Q: The target is a thioesterase domain-containing protein from Vanrija, possibly just one domain of it.

Target sequence: MSQQATTADNEFLQRSIGTRGFGSNANITNKLIFVSHDPVPELNAKGGRTVPTPWKAVFAGKVTSDWCNPFGTMHGGCAAWLTDELTCSAVEFLSTPDWWGMPTPGGVSLNIDTTYYYAVPNGANLRIVVTIDRISGTLANVQAEFTDADSGLVYVIGKHIIAWRAAKKKSAKL

Starting nanobody sequence: DVQLVESGGGLVQPGGSLRLSCAASESLTRYFYMAWYRQGPGEQRELVAVINIHGEASYADSVKGRFTISRDNAKNMVYLLMSNLRPEDTAVYYCNRIGQEPWGQGTQVTVSS

Structure prediction before any mutation:
Amino acid sequence: MSQQATTADNEFLQRSIGTRGFGSNANITNKLIFVSHDPVPELNAKGGRTVPTPWKAVFAGKVTSDWCNPFGTMHGGCAAWLTDELTCSAVEFLSTPDWWGMPTPGGVSLNIDTTYYYAVPNGANLRIVVTIDRISGTLANVQAEFTDADSGLVYVIGKHIIAWRAAKKKSAKL
Amino acid sequence: DVQLVESGGGLVQPGGSLRLSCAASESLTRYFYMAWYRQGPGEQRELVAVINIHGEASYADSVKGRFTISRDNAKNMVYLLMSNLRPEDTAVYYCNRIGQEPWGQGTQVTVSS
Repeated sequence: MSQQATTADNEFLQRSIGTRGFGSNANITNKLIFVSHDPVPELNAKGGRTVPTPWKAVFAGKVTSDWCNPFGTMHGGCAAWLTDELTCSAVEFLSTPDWWGMPTPGGVSLNIDTTYYYAVPNGANLRIVVTIDRISGTLANVQAEFTDADSGLVYVIGKHIIAWRAAKKKSAKL
Repeated sequence: DVQLVESGGGLVQPGGSLRLSCAASESLTRYFYMAWYRQGPGEQRELVAVINIHGEASYADSVKGRFTISRDNAKNMVYLLMSNLRPEDTAVYYCNRIGQEPWGQGTQVTVSS
């Protein structure tokens, strides 16, 4: 069952996306919020999580001129940025210190792939569903589906391959 | 940025206990991970304990079973409960957002017989 995101979940999102570039006014102007997520699995015996896939997190935001190209539609680079930030945020949200967390919370990108089906108009209310399709100790395949919250039209599909280096031996260096 | 102020250090005998506190100037829920580090004389700063926003923690092998990290997001506090202290635990202890500047002044823990 999906769970409503808490105030704390939203504070995490706002710090995770930062305050620069497309994120400059994301919390105020674009009203980018963490809406809901699938249940966070309990720790497994190895100190990580066995994530039932697909695992979903839902975000919402409004396109304004800060996210648009000169032609008045959402910048293709902004969609790629949102794909990067929101898929990494979802994975970091599931991380533990031992898995997907230390030393590089949210991992590193191997590939970001965005497919644009329709131009996203200025003023659109977006629903962005992040789906973790696969996650192992060192690799995740995650996608972000951008839909119009009012019409249901699919605007963009972003895909992200995220990797972690294998953790060094657990020791005082942790 | 955030200010982190460590306190609760002191002089204890081996086998004793201390509770370190870290007060944050802003909401801790902005930081998915919070950690305690320590730096002994002539040594590099080392990670001691780390905790995520869900309360899940991991510890350096040298302190497992003796130290407990916790966070109270409502009070903007991070704690390190240290028990069965050893002379090797003598260090300046720092709380941090996973090794990021700026560091606080730290709090001195001295374990001596």

Every structure and binding outcome here is a computer prediction, not a measurement.

In the first trial, numbering sequentially along each chain, do E56L and R97Y leave the target bound more firmly than the starting design does?

A: No, far less firmly, by prediction. In the starting design, our first parent, the binder's CDR2 residue Glu56 forms a salt bridge with target Arg49 and rests against Leu43, while its CDR3 residue Arg97 sits near the like-charged target Arg15. Leucine cannot keep that bridge, which may matter, but the variant has no reliable pose to show which substitution is responsible.

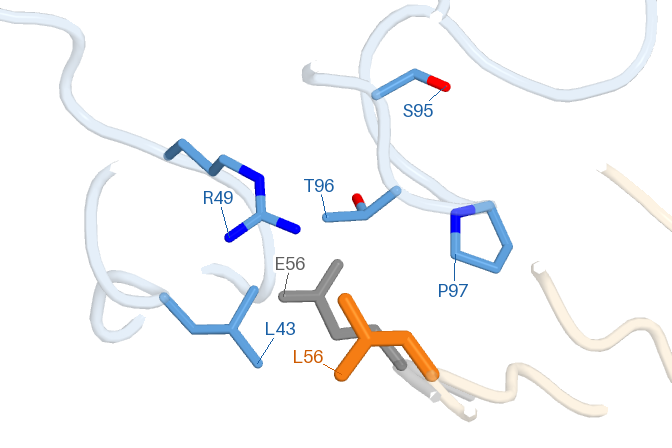
E56L near target Leu43 and Arg49, with the old side chain gray, the new one orange and target residues blue. The close-ups each come from a single predicted structure, whose polar contacts are dashed; only those that persist from model to model count as bonds in the text.

Q: Would I98R make the binder better?

A: Probably not; it looks unchanged. In the binder's CDR3, arginine keeps isoleucine's contact with target Met102 and adds a hydrogen bond to the Pro97 backbone. The extra bond brings no predicted benefit, so the parent stays.

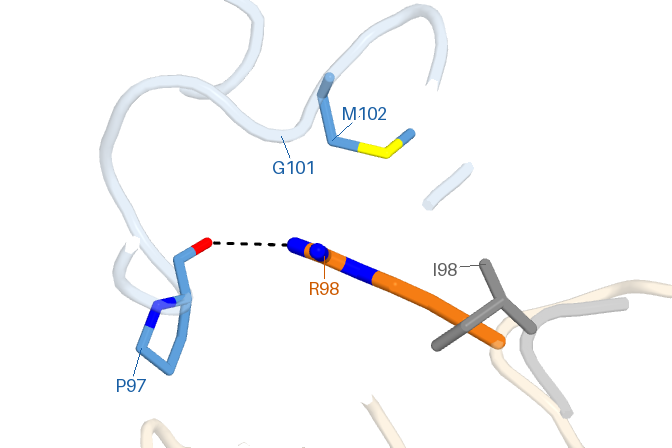
I98R beside target Pro97 and Met102.

Q: Would Y31K, F32M and N52D together disrupt binding?

A: Yes, predicted binding is severely disrupted. In the parent's CDR1, Tyr31 lies against target Arg15, and Phe32 nestles among target Phe12, Glu92 and Phe93. The binder's Asn52, in CDR2, hydrogen-bonds to the target's Ser95 backbone. Two aromatic rings and an amide disappear at once, and no dependable pose remains to separate their effects.

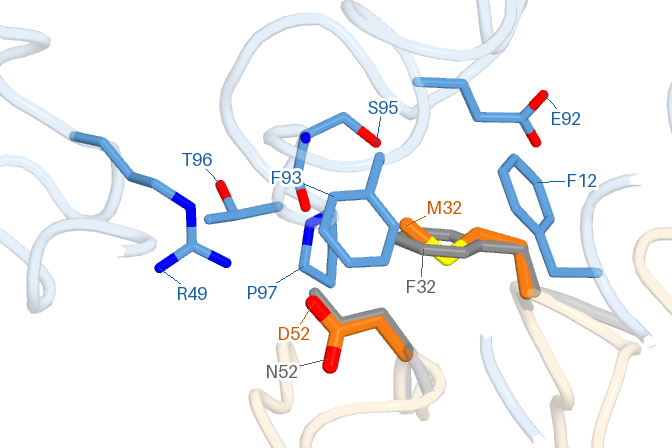
F32M and N52D laid onto the parent's pose, near target Phe12, Phe93 and Ser95.

Q: What is the expected outcome of R30W, H54R and G55N?

A: Probably improved binding, and this becomes the parent. The binder's Trp30 contacts target Gln14 as well as Arg15, plausibly suiting that positive neighbor better than arginine does. Its Arg54 keeps histidine's hydrogen bond to the target's Phe93 backbone and trades packing against Phe93 for Val40, despite approaching positive Arg49. Binder position 55 makes no lasting contact either way.

Elsewhere, binder Leu47 gains target Met102, while binder Ser27 and Thr29 lose some contacts around target Ala8 and Glu11. No single substitution can take the credit.

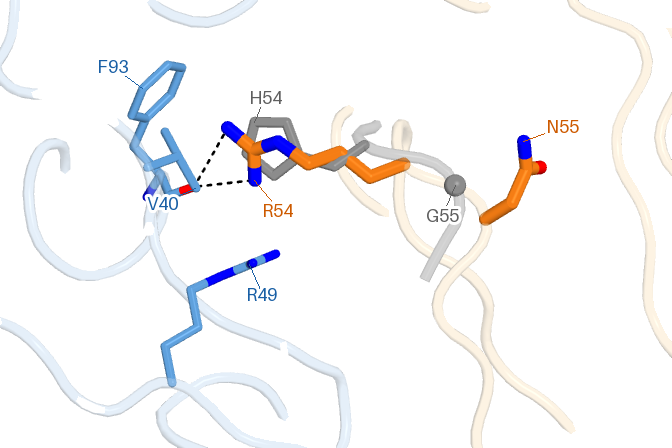
H54R and G55N near target Val40, Arg49 and Phe93.

Q: I'm curious whether Y33V, R54M and E56D hold the target more firmly than the parent does.

A: No, the predicted hold is far weaker, with no trustworthy pose. The parent's Tyr33, in CDR1, hydrogen-bonds to target Ser95 and the Thr96 backbone, and lies against Thr96, Pro97, Gly101 and Pro105. Valine is probably too small to cover that loop, although the binder also loses Arg54 and shortens the acid facing target Arg49.

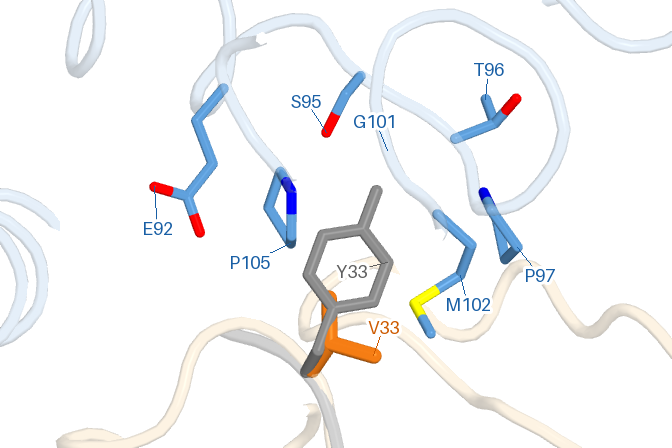
Y33V laid onto the parent's pose, near target Ser95, Thr96, Pro97 and Pro105.

Q: Would S27L and F32D improve the binder?

A: Probably not; it looks worse. Binder Ser27 only grazes target Glu11, and leucine makes no stable contact. Binder Asp32 gives up the ring's packing and puts a negative charge beside target Glu92, the likelier cause. The binder's Trp30 also loses its packing, and its Thr29 exchanges a hydrogen bond with target Glu11 for a backbone one with Arg15.

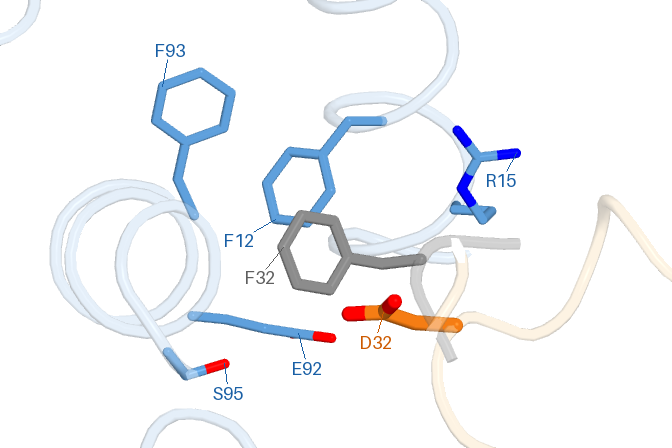
F32D near target Phe12, Glu92 and Phe93.

Q: Would Y33N alone disrupt binding?

A: Yes, the prediction is weaker binding. Asparagine retains none of the binder tyrosine's hydrogen bonds or packing, and the pose shifts. Binder Glu56 gains target Pro97, but binder Thr29, Trp30 and Leu47 each lose a contact. A small polar side chain apparently cannot stand in for the ring.

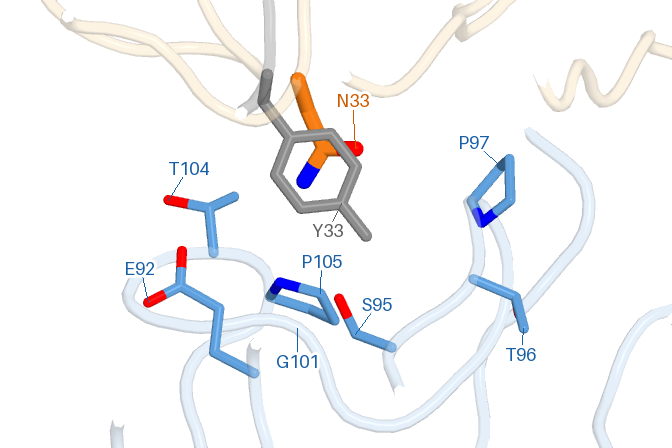
Y33N near target Ser95, Thr96, Pro97 and Pro105.

Q: What outcome is expected from N52F?

A: Probably greatly diminished binding, with no convincing pose. Phenylalanine cannot reproduce the hydrogen bond from binder Asn52 to the target's Ser95 backbone, and its bulk may crowd that loop. This lone substitution suggests that the site needs a compact polar side chain.

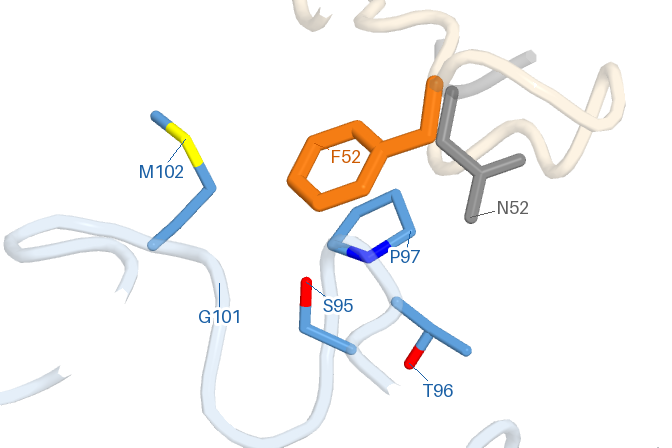
N52F near target Ser95, Thr96 and Pro97.

Q: Does A57T leave the target more firmly bound?

A: No, about as firmly in the prediction, so the parent stays. Alanine and threonine at this binder CDR2 position both just brush target Pro97, so the added hydroxyl and methyl seem to have little to engage.

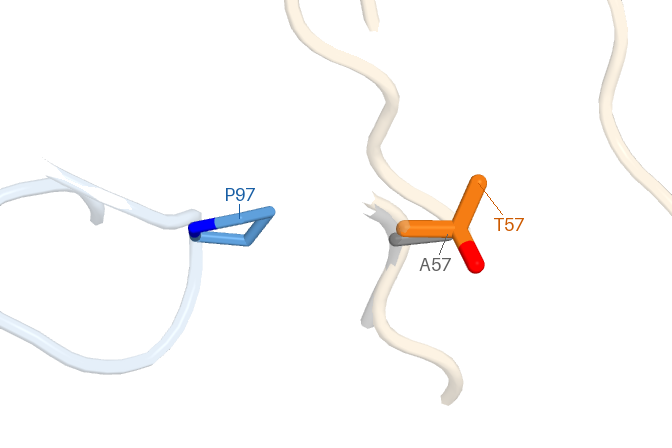
A57T beside target Pro97.

Q: Would F32H, R54F and I98A make a better binder?

A: Probably not; it looks far worse, and the pose is uncertain. The binder's His32 is smaller and more polar than the ring that sits between target Phe12 and Phe93. The binder also swaps Arg54, beside target Val40, for a rigid ring and trims the side chain touching target Met102. Their separate costs are unknown.

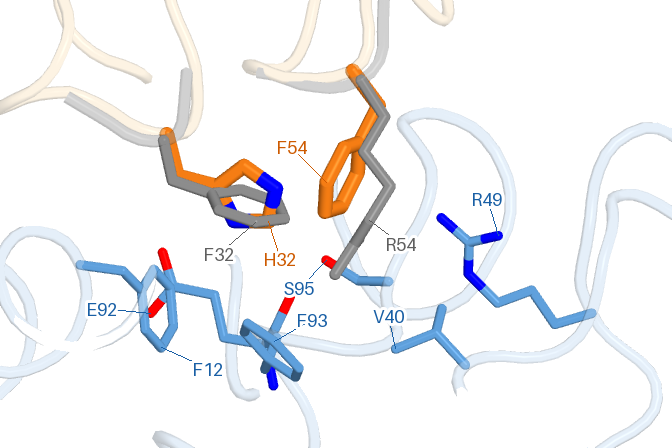
F32H and R54F near target Phe12, Val40 and Phe93.

Q: Would N52E, Q100I and E101K disrupt binding?

A: Yes, drastically in the prediction, leaving no reliable pose. In the parent's CDR3, Gln100 scarcely reaches target Arg20 and Glu101 has no consistent contact. Suspicion therefore falls on binder position 52, where charged glutamate cannot donate asparagine's hydrogen bond to the target's Ser95 backbone, though this trial does not isolate it.

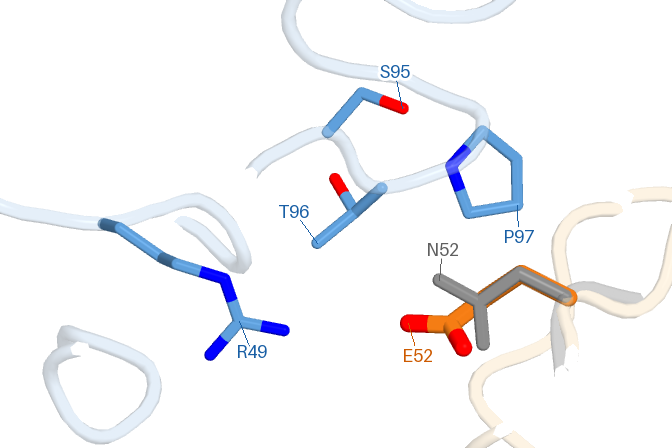
N52E laid onto the parent's pose, near target Arg49 and Ser95.

Q: What should we expect from F32L and E56D?

A: Probably much diminished binding. Binder Leu32 still touches target Phe12 and Glu92 but loses Phe93. Binder Asp56 keeps the salt bridge with target Arg49 but contacts Thr96 instead of Leu43. The binder's Trp30 even gains a backbone hydrogen bond to target Arg15. Preserving greasiness and charge seems insufficient; shape and reach may matter at either position.

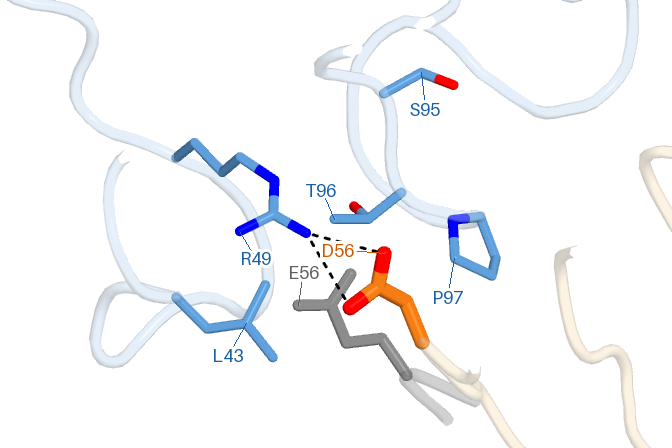
E56D near target Leu43, Arg49 and Thr96.

Q: I'm curious whether Y31I and I98G give a firmer hold than the parent.

A: Yes, a firmer one is predicted, and both carry forward. Binder Ile31 gives up tyrosine's contact with target Arg15, and binder Gly98 only skims target Met102 and Pro103. The binder's Tyr33 now reaches Met102, while its Trp30 loses target Gln14. Removing bulk may let the tyrosine settle closer, but neither substitution is tested alone.

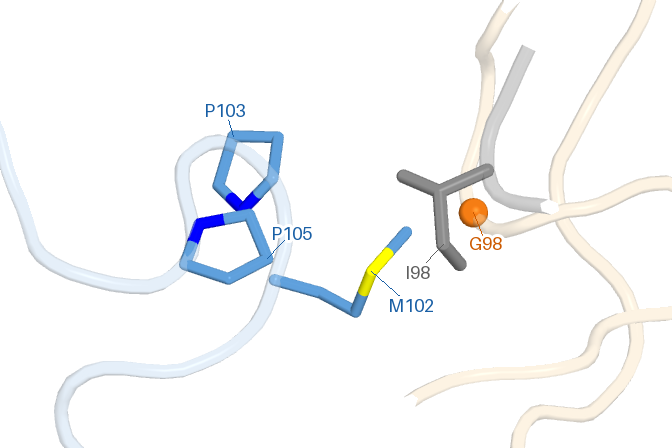
I98G near target Met102, Pro103 and Pro105.

Q: Would W30I, R54F and E56D improve the binder?

A: Probably not; it looks much worse, with no credible pose. The parent's Trp30 spreads across Glu11, Arg15 and Ser16 on a target helix, a surface isoleucine is unlikely to cover. The binder's Arg54 and Glu56, which flank target Arg49, change too. R54F and E56D appear only in losing combinations, so their individual effects remain unclear.

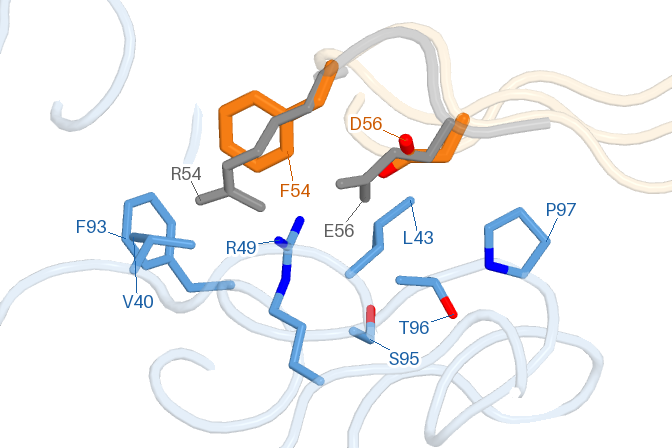
E56D and R54F near target Val40, Leu43 and Arg49.

Q: Would L28I disrupt binding?

A: No, it enhances predicted binding and gives the new parent. Neither side chain at this binder CDR1 position makes a sustained contact with the target, so contacts do not explain the gain. An effect on loop shape is conceivable.

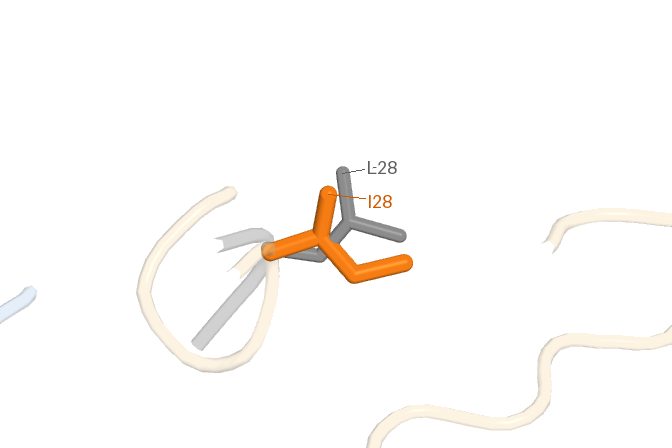
L28I, with no target residue close enough to be drawn.

Q: What is the expected outcome of I28L, W30R and Y33F?

A: Probably sharply diminished binding. Binder Leu28, still out of contact, undoes the previous gain. Binder Arg30 loses target Glu11 and brings positive charge against Arg15. Binder Phe33 keeps the tyrosine's packing but loses its hydrogen bonds to target Ser95 and Thr96, and binder Phe32 slips off target Glu92. The hydroxyl may well matter, but all three substitutions could contribute.

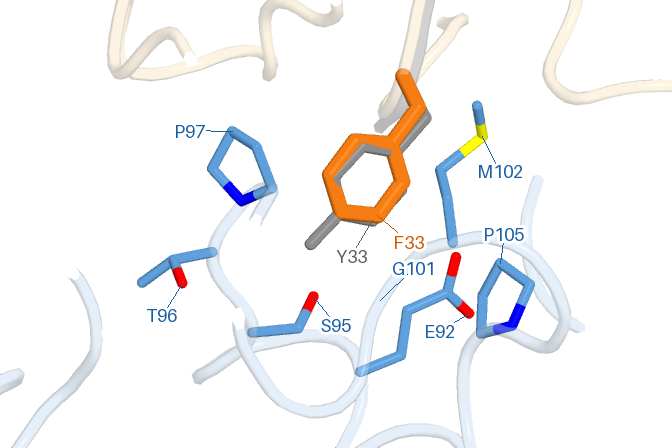
Y33F near target Ser95, Thr96, Pro97 and Met102.

Q: Does S58R leave the target bound more firmly?

A: No, less firmly, as modelled. The binder's Ser58, in CDR2, touches target Pro97 and hydrogen-bonds to Asp98. Arginine keeps Pro97 and both packs and forms a salt bridge with Asp98, so the contacts alone do not explain the loss. Immobilizing a long, charged side chain may cost more than it returns.

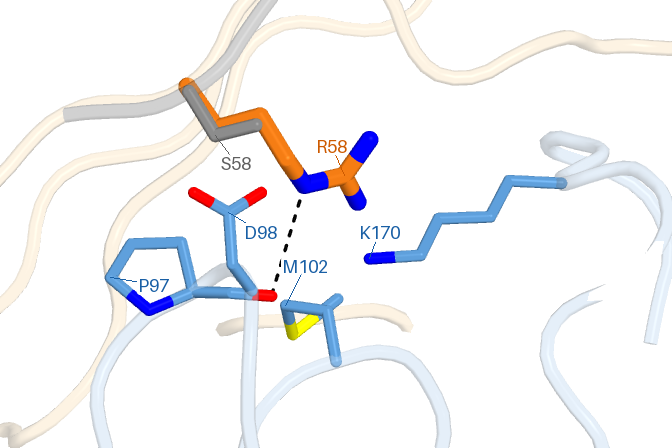
S58R near target Pro97 and Asp98.

Q: Which design is best overall?

A: The one carrying L28I, R30W, Y31I, H54R, G55N and I98G. Its predicted binding is far better than the starting design's, and its interface is modelled with confidence.

Final sequence: DVQLVESGGGLVQPGGSLRLSCAASESITWIFYMAWYRQGPGEQRELVAVINIRNEASYADSVKGRFTISRDNAKNMVYLLMSNLRPEDTAVYYCNRGGQEPWGQGTQVTVSS

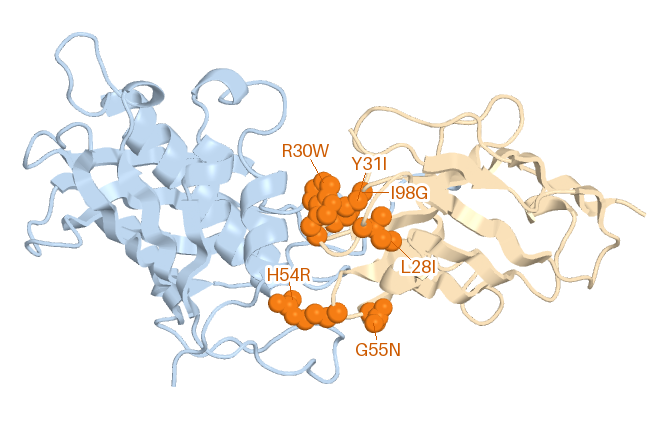
The final complex, with the target pale blue, the binder pale orange and side chains that differ from the start as orange spheres.

Q: What does this target want from a binder?

A: The predictions favor a close fit to the target loop from Ser95 to Pro105. The binder's Tyr33 supplies a broad ring and hydrogen bonds, compact Asn52 bonds to the backbone, Val50 covers target Pro97 and Met102, and small Ser58 pairs with target Asp98.

Against the target's helices, they favor aromatic binder residues: Phe32 by target Phe12 and Phe93, and Trp30 by Glu11 and Arg15. Binder Glu56 reaches both target Arg49 and Leu43, and binder Arg54 meets target Val40 and the Phe93 backbone. Support for these comes from combined substitutions, as it does for the binder's Ile31 and Gly98, whereas its Ile28 helps by itself.

The predictions argue against shrinking binder position 33, putting a bulky ring at 52 or arginine at 58, and probably against an acid facing target Glu92. An added hydrogen bond or salt bridge does not by itself ensure better predicted binding.